# Minibinder mutants against a polyhydroxyalkanoic acid system family protein

The target is a polyhydroxyalkanoic acid system family protein from Xenophilus, possibly a single domain of it, and the binder is a 64-residue minibinder.

Target sequence: MSEIHIERPHNLGLPRARGVATQWMAQARERWGLQFEHEPAAAAATTSADGQEPEDRIRFGGMGAEGTVQVGATRFVVHLSLGGLMAALAPTVEEKMTRKLDALLVQEAAAGG

Starting binder, the first reference: SRKLRESEAEFAELLSILEKAAKKKGEDAMREFRSIRREMMAELQRFARRKALAAALGGDDDDN

This is the structural model for those sequences.
């Protein structure tokens, strides 16, 4: 099993970061058939150890992978676990997901000013 | 379509990495690789069918 951790800071604030997350999930669903489920509000209330404001937390799965997306006012965090043979993809998946997330964050920052 | 070609290229890259890893690990891993390849090809086919249907309906598709 391989685990991937991607953390990307941003200055969008929570409403716009949620828009980025929605875009990212729509693309992943369309291309990879991933399924996404928002965690209950009670789970979202248990914030990260960083002491930051509460973050949205979304579970996803499919294609031999499981993970979570945390959407915060100042950062976007993805955790992903790859099992079996899929673990061989970990470095490539990490690179591709980071590049995709950065592109969406840049697009949103440019659109909002 | 450009998105279809991009998806095909991306799956091909990932499958190449998986095949190399599976060959090093033996027959059980090769069986797993073939299963993953089938699943990825099915997902690509679903994507291609959605694009073809949208084009047939005059560009007014269901995947907004």
């Amino acid at each position: 099993m391989s685990e991937i951790h991607i953390e990307r800071p941003h200055n969008l604030g929570l409403p716009r970061a949620r828009g980025v997350a929605t875009q990212w999930m729509a693309q992943a669903r369309e291309r990879w058939g991933l399924q996404f489920e928002h965690e209950p509000a009670a789970a979202a209330a248990t914030t990260s150890a960083d002491g930051q404001e509460p973050e949205d937390r979304i579970r996803f799965g499919g294609m031999g992978a499981e993970g979570t997306v945390q959407v915060g006012a100042t950062r976007f965090v993805v955790h992903l676990s790859l099992g079996g043979l899929m673990a061989a993809l970990a470095p490539t998946v990490e690179e591709k997901m980071t590049r995709k997330l950065d592109a969406l964050l840049v697009q949103e920052a440019a659109a909002g000013g | 379509s450009r998105k279809l070609r991009e998806s095909e290229a991306e799956f091909a890259e990932l499958l190449s990495i998986l095949e190399k890893a599976a060959k090093k690990k033996g027959e059980d891993a090769m069986r797993e690789f073939r299963s993953i390849r089938r699943e990825m090809m099915a997902e690509l086919q679903r994507f291609a069918r959605r694009k073809a249907l949208a084009a047939a309906l005059g560009g007014d598709d269901d995947d907004n």

The structures, contacts and binding effects described here are all computed, not measured, and any of them could be wrong.

## 1. S7P

The first mutation is S7P, in helix 1 of the binder. In the reference, S7 rests against R31 of the target.

Affinity of the binder for the target following S7P, with the starting design as reference, is predicted to decrease. The starting design remains the reference.

P7 still leans on target R31. Nearby, the backbone of binder R5 gains a hydrogen bond to R31, but the positive charge of R5 also comes close to target K96, which is positive too. Proline has no backbone N-H to give to a helix, so a disturbed helix 1 is a likely part of the cost.

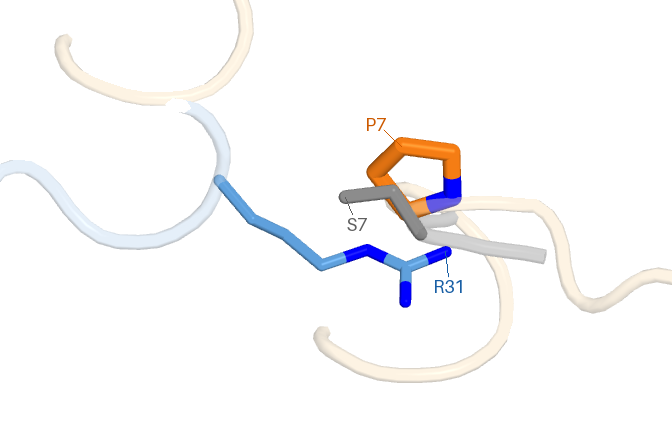
Close-up of S7P, with the old side chain in gray, the new one in orange and target residue R31 in blue. Only one of the repeated predictions is pictured each time, with dashes for its possible hydrogen bonds; the text counts only contacts that most of the models share.

## 2. I17L and A22S

This mutant carries two mutations in helix 1, I17L and A22S. I17 sits against L89 and T92 of the target, and A22 sits against target L85.

Flagging I17L with A22S — predicted to be much looser than the reference, which does not change.

The model can't place this mutant on the target with any confidence, so there are no new contacts to read. S22 would bring a polar hydroxyl to a greasy leucine, which may hurt. The two mutations arrive together, though, and their shares can't be separated.

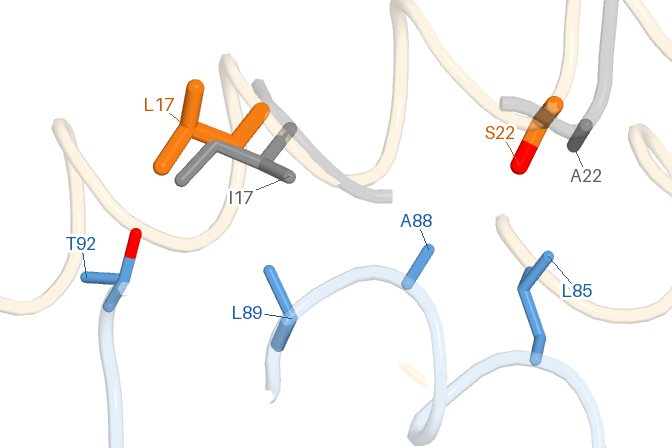
Close-up of I17L and A22S, with target residues L85, A88, L89 and T92.

## 3. E43H

The mutation is E43H, in helix 2. E43 lies against W32 of the target.

E43H is predicted to make no real difference to binding, and the reference is kept.

The H43 side chain forms hydrogen bonds to the backbone of target E30 and R31, and it touches R31, W32 and M63. That is a richer set of contacts than E43 has, and the contacts alone don't explain why no gain is predicted.

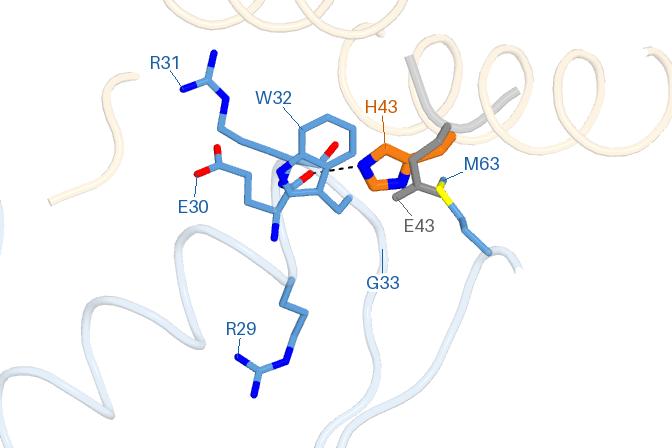
Close-up of E43H, with target residues R29, E30, R31, W32, G33 and M63.

## 4. L14V

The mutation is L14V, in helix 1. L14 fits against two target residues, W32 and L89.

Affinity of the binder for the target following L14V, with the starting design still as reference, is predicted to decrease. The mutation is not carried forward.

V14 keeps its contact with target L89 but loses W32. Valine is hydrophobic like leucine but smaller, so the likely problem is lost reach and not a change of character.

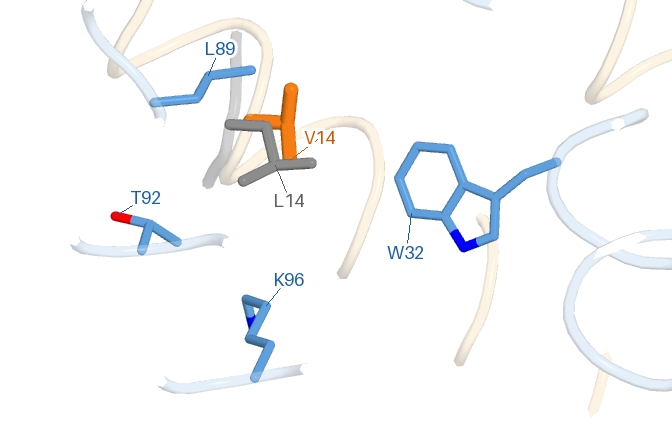
Close-up of L14V, with target residues W32, L89, T92 and K96.

## 5. E39R and E43H

This mutant pairs E39R with E43H, both in helix 2. E39 sits against M63 of the target, and E43 against W32.

Flagging E39R with E43H — predicted to be indistinguishable from the reference, which stays in place.

R39 makes only slight contact with target M63. H43 makes the same contacts as it does alone: hydrogen bonds to the backbone of E30 and R31, and packing on R31, W32 and M63. Since E43H alone is also predicted to be neutral, exchanging the charge at position 39 seems to matter little, at least with H43 present.

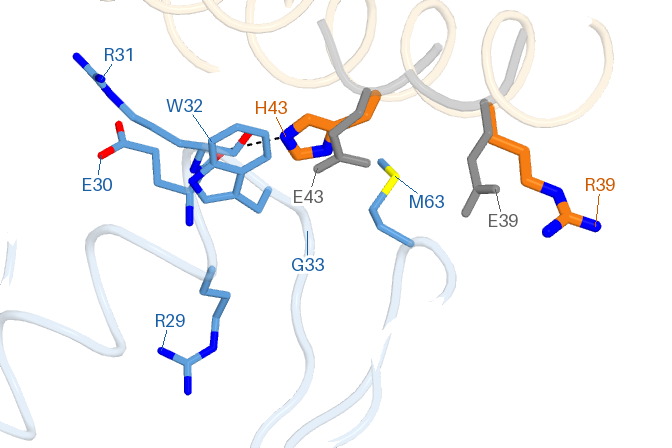
Close-up of E39R and E43H, with target residues R29, E30, R31, W32, G33 and M63.

## 6. E10F and M40Y

The mutations are E10F in helix 1 and M40Y in helix 2. E10 forms a salt bridge with target R31 and also touches W32 and K96. M40 packs against target M63.

E10F together with M40Y is predicted to impair binding badly. Neither mutation enters the reference.

No reliable placement on the target comes out of the model. Phenylalanine has no charge, so F10 can't replace the salt bridge to R31, and that loss is a plausible contributor. How much M40Y adds is unknown, because it is not tested alone.

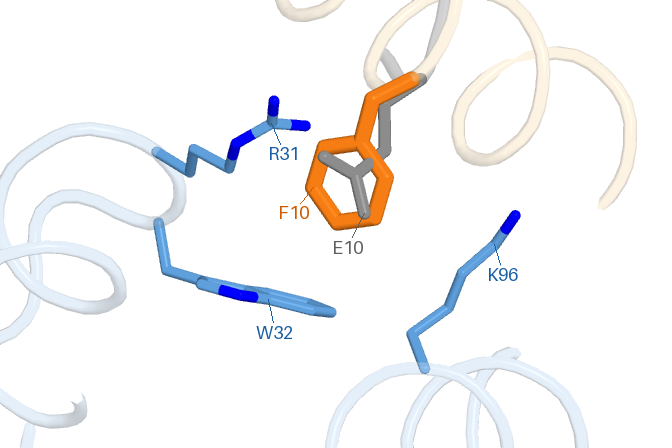
Close-up of E10F, with target residues R31, W32 and K96.

## 7. E43S

The mutation is E43S, in helix 2, at the position that lies against target W32.

Affinity of the binder for the target following E43S, with the starting design as reference, is predicted to be maintained. The reference does not change.

The S43 side chain gives up W32 and forms a hydrogen bond to the backbone of target R31. Binder S7 also gains a hydrogen bond to R31. These new polar contacts may roughly offset the lost packing.

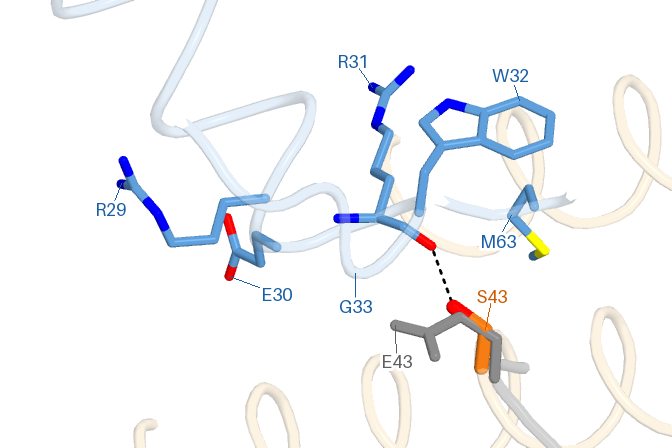
Close-up of E43S, with target residues R29, E30, R31, W32, G33 and M63.

## 8. F33K

The mutation is F33K, in helix 2. F33 only grazes L85 of the target.

Flagging F33K — predicted to be far looser than the reference, which is kept.

The mutant has no trustworthy placement on the target. One light contact is too little to explain so large a predicted loss. A large hydrophobic residue that hardly meets the target may instead help hold the binder's own helices together, a job for which a charged lysine is poorly suited.

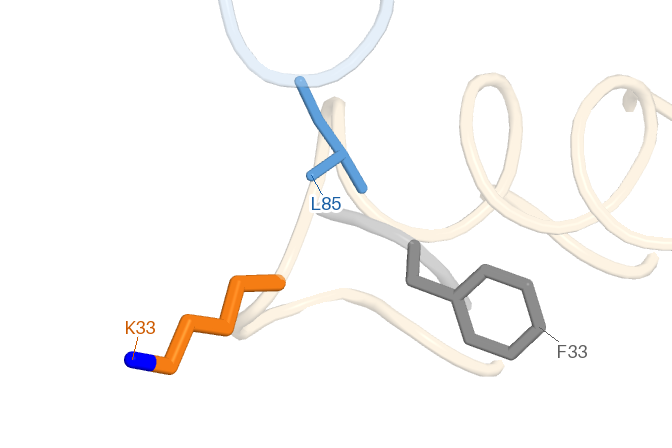
Close-up of F33K, laid onto the earlier design's pose, with target residue L85.

## 9. A22I

The mutation is A22I, in helix 1. A22 sits directly against target L85.

A22I is predicted to impair binding severely, so A22 stays in the reference.

Again the model finds no dependable position for the binder. Isoleucine is hydrophobic, as this spot seems to ask, but much bulkier than alanine. The likely trouble is a lack of room.

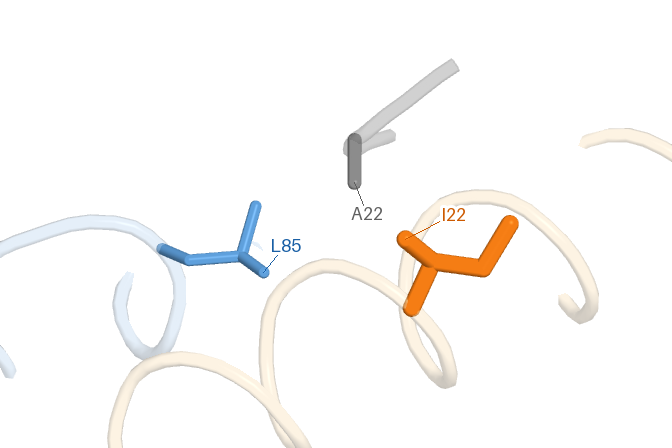
Close-up of A22I, laid onto the earlier design's pose, with target residue L85.

## 10. E6Y

The mutation is E6Y, in helix 1. E6 has only a glancing contact with target R31.

Affinity of the binder for the target following E6Y, with the starting design as reference, is predicted to decrease. The reference keeps E6.

Y6 packs against R31 and forms a hydrogen bond to it, so the contacts themselves look better, not worse. One possible cost is the loss of a negative charge near the positive R31, but the contacts don't settle it.

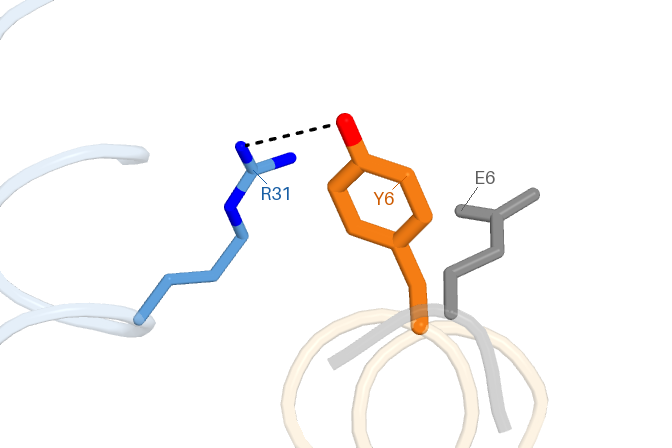
Close-up of E6Y, with target residue R31.

## 11. I17L and L18F

The mutations are I17L and L18F, neighbors in helix 1. I17 touches L89 and T92 of the target, while L18 touches L85, M86 and L89.

Flagging I17L with L18F — predicted to be much looser than the reference, and neither mutation is adopted.

No confident placement survives. All the side chains involved are hydrophobic, so shape is a likelier culprit than polarity. I17L has now appeared twice, each time with a partner, and its own effect remains unresolved.

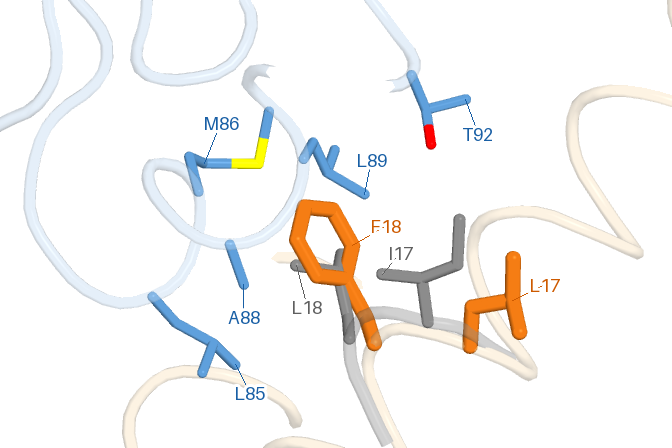
Close-up of I17L and L18F, laid onto the earlier design's pose, with target residues L85, M86, A88, L89 and T92.

## 12. E43D

The mutation is E43D, in helix 2. The E43 side chain packs on target W32.

E43D is predicted to impair binding, and the reference stays as it is.

D43 just brushes target M63 and no longer reaches W32. Elsewhere, binder K3 gains a salt bridge with target E30. Aspartate keeps the charge of glutamate on a shorter side chain. Here it loses the packing on W32 without gaining the backbone hydrogen bonds seen with H43 and S43, which may be why it alone falls behind.

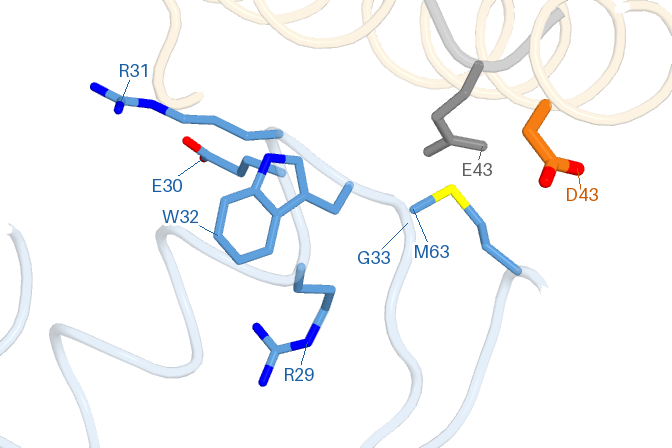
Close-up of E43D, with target residues R29, E30, R31, W32, G33 and M63.

## 13. A22W

The mutation is A22W, in helix 1, where the small A22 meets target L85.

Affinity of the binder for the target following A22W, with the starting design as reference, is predicted to decrease sharply. A22 is retained.

The binder has no confident placement with W22. Tryptophan is the largest side chain of all, so crowding is again the likely explanation, as with A22I.

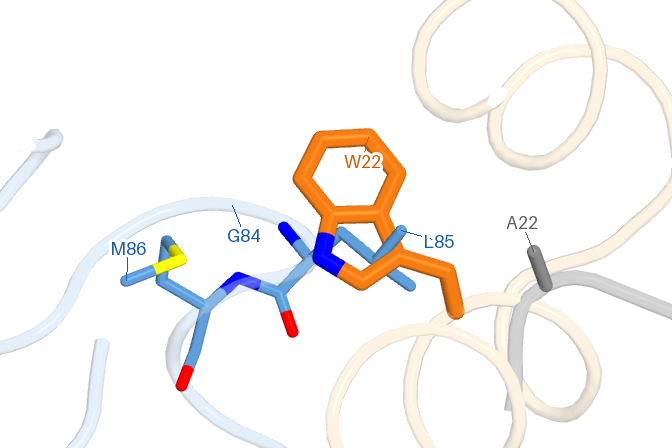
Close-up of A22W, laid onto the earlier design's pose, with target residues G84, L85 and M86.

## 14. L14F and F47Y

This mutant combines L14F in helix 1 with F47Y in helix 2. L14 packs on target W32 and L89, and F47 packs on target E30.

Flagging L14F with F47Y — predicted to be tighter than the reference. This double mutant becomes the new reference.

F14 keeps L89, gives up W32 and picks up T92 and K96 of the target, while Y47 contacts R31 as well as E30. The larger side chain at position 14 probably reaches more of the target surface. The improvement can't be assigned to either mutation alone.

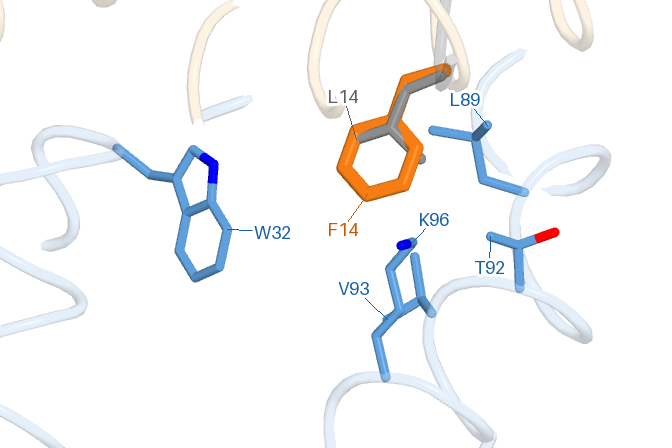
Close-up of L14F, with target residues W32, L89, T92, V93 and K96.

## 15. S7A

The mutation is S7A, in helix 1, made on the reference with F14 and Y47. In this background S7 hardly meets target R31.

S7A is predicted to improve binding, and the reference now carries A7, F14 and Y47.

A7 packs against target R31. Alanine suits a helix well and has no polar hydroxyl to satisfy, which may account for the predicted gain.

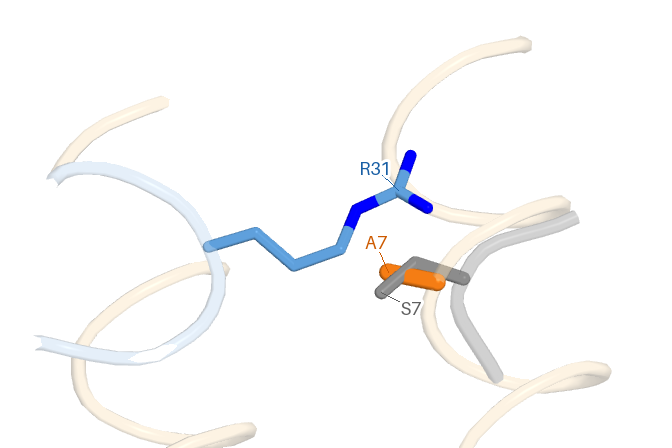
Close-up of S7A, with target residue R31.

## 16. A22G

The mutation is A22G, in helix 1, where A22 packs on target L85.

Affinity of the binder for the target following A22G, with the A7, F14 and Y47 design as reference, is predicted to decrease sharply. The reference is unchanged.

The model gives no confident placement. Glycine has no side chain to set against L85, and it also tends to loosen helices. Either could contribute.

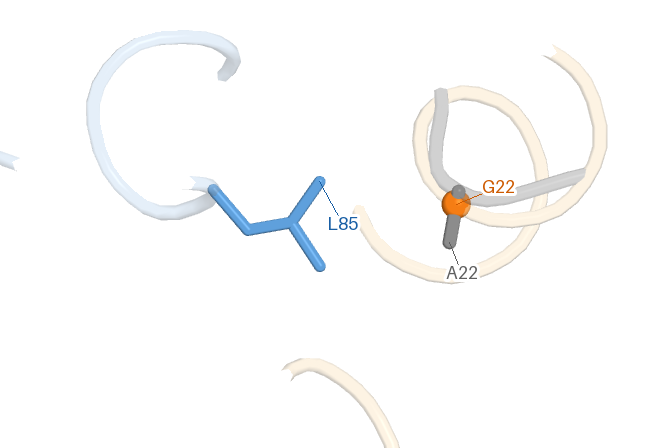
Close-up of A22G, laid onto the earlier design's pose, with target residue L85.

## 17. A7S and F14L

The mutations are A7S and F14L, both in helix 1, returning two positions to their starting residues while Y47 stays. A7 packs on target R31, and F14 on target W32, L89, T92 and K96.

Flagging A7S with F14L — predicted to be looser than the reference, which keeps A7 and F14.

S7 is back to a faint contact with R31, and L14 keeps W32 and L89 but loses T92 and K96. The salt bridge between binder K51 and target E30 also disappears. The smaller side chain at position 14 may explain part of the loss. The A7S half fits the gain predicted for S7A alone, but the share due to F14L is not isolated.

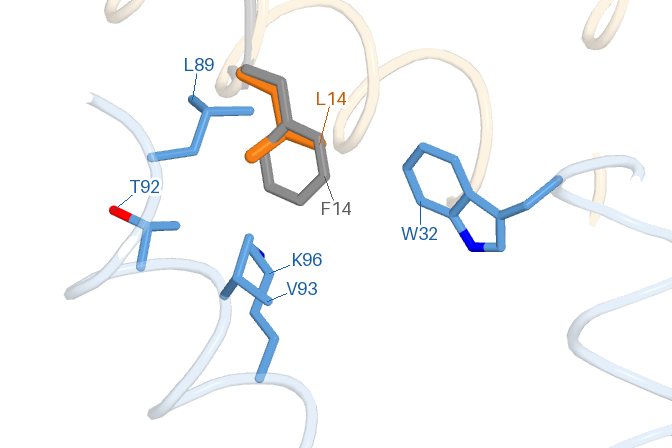
Close-up of F14L, with target residues W32, L89, T92, V93 and K96.

## 18. F11M

The mutation is F11M, in helix 1. F11 packs on target W32.

F11M is predicted to improve binding, and M11 joins A7, F14 and Y47 in the reference.

M11 itself only skims target R31. Around it, the backbone of binder A7 gains a hydrogen bond to R31 and binder M40 moves onto W32, while E10 loses W32 and E43 loses M63. Methionine is slimmer and more flexible than phenylalanine, so it may leave room for M40 at the tryptophan.

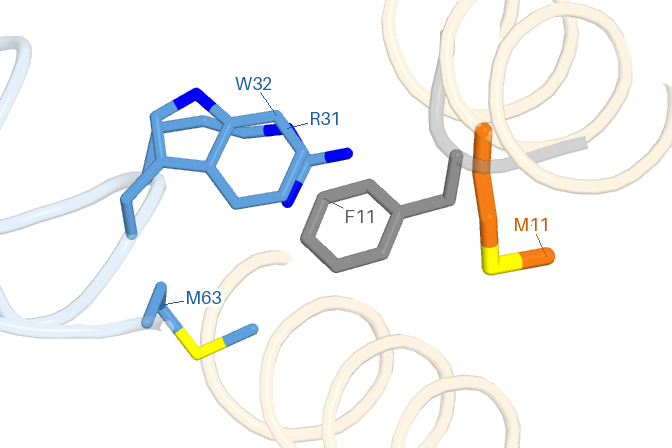
Close-up of F11M, with target residues R31, W32 and M63.

## Final design

The final reference carries S7A, F11M, L14F and F47Y, and its predicted binding is far better than that of the starting design.

Final binder: SRKLREAEAEMAEFLSILEKAAKKKGEDAMREFRSIRREMMAELQRYARRKALAAALGGDDDDN

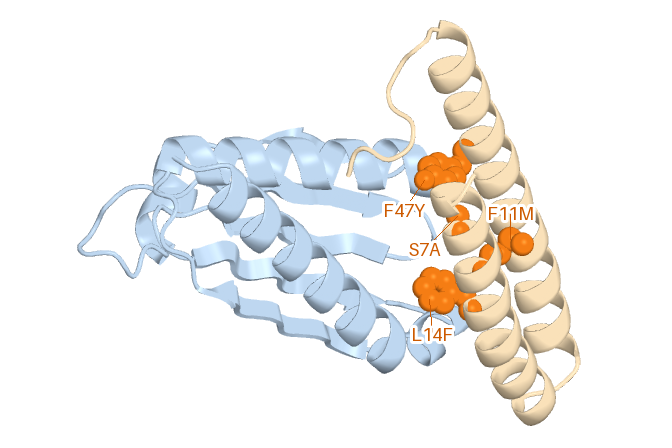
The whole final complex, with the target in pale blue, the binder in pale orange and the side chains that differ from the start as orange spheres.

## What this target wants from a binder

The predictions favor a hydrophobic strip on helix 1 set against the target helix that contains L85, M86, L89 and T92. Binder I17, L18 and A22 form its center, with I36 of helix 2 alongside. Position 22 is the strictest: glycine, serine, isoleucine and tryptophan all come with a large predicted loss, although serine is tried only with I17L. Alanine is the side chain to keep there. I17 and L18 are best left alone too, though their mutations are never tested singly.

At position 14, a large hydrophobic side chain that reaches from L89 toward T92 and K96 looks best. Valine is predicted to be worse than leucine. Phenylalanine appears in the better designs, but its swaps with leucine always come alongside another change. The same doubt covers tyrosine at position 47, which arrives with F14 and touches target E30 and R31. Near target W32 and R31, the predictions favor methionine at position 11 and alanine at position 7, where proline should be avoided.

Charge should complement the target's own. Binder E10 pairs with R31, E13 with K96 and K51 with E30. Only E10 is mutated, and its replacement by phenylalanine, made together with M40Y, goes with a large predicted loss. Keeping all three pairs is the cautious choice. E32, whose side chain forms a hydrogen bond to the backbone of L85, is also worth keeping, though it is untested.

Position 43 is more forgiving: histidine and serine are predicted to match glutamate, while aspartate falls short. Finally, a weak contact doesn't make a residue expendable. F33 hardly touches the target, yet replacing it with lysine is predicted to be very costly. E6Y adds contacts and is still predicted to bind less well, so a longer list of contacts is not a reliable sign of a better binder.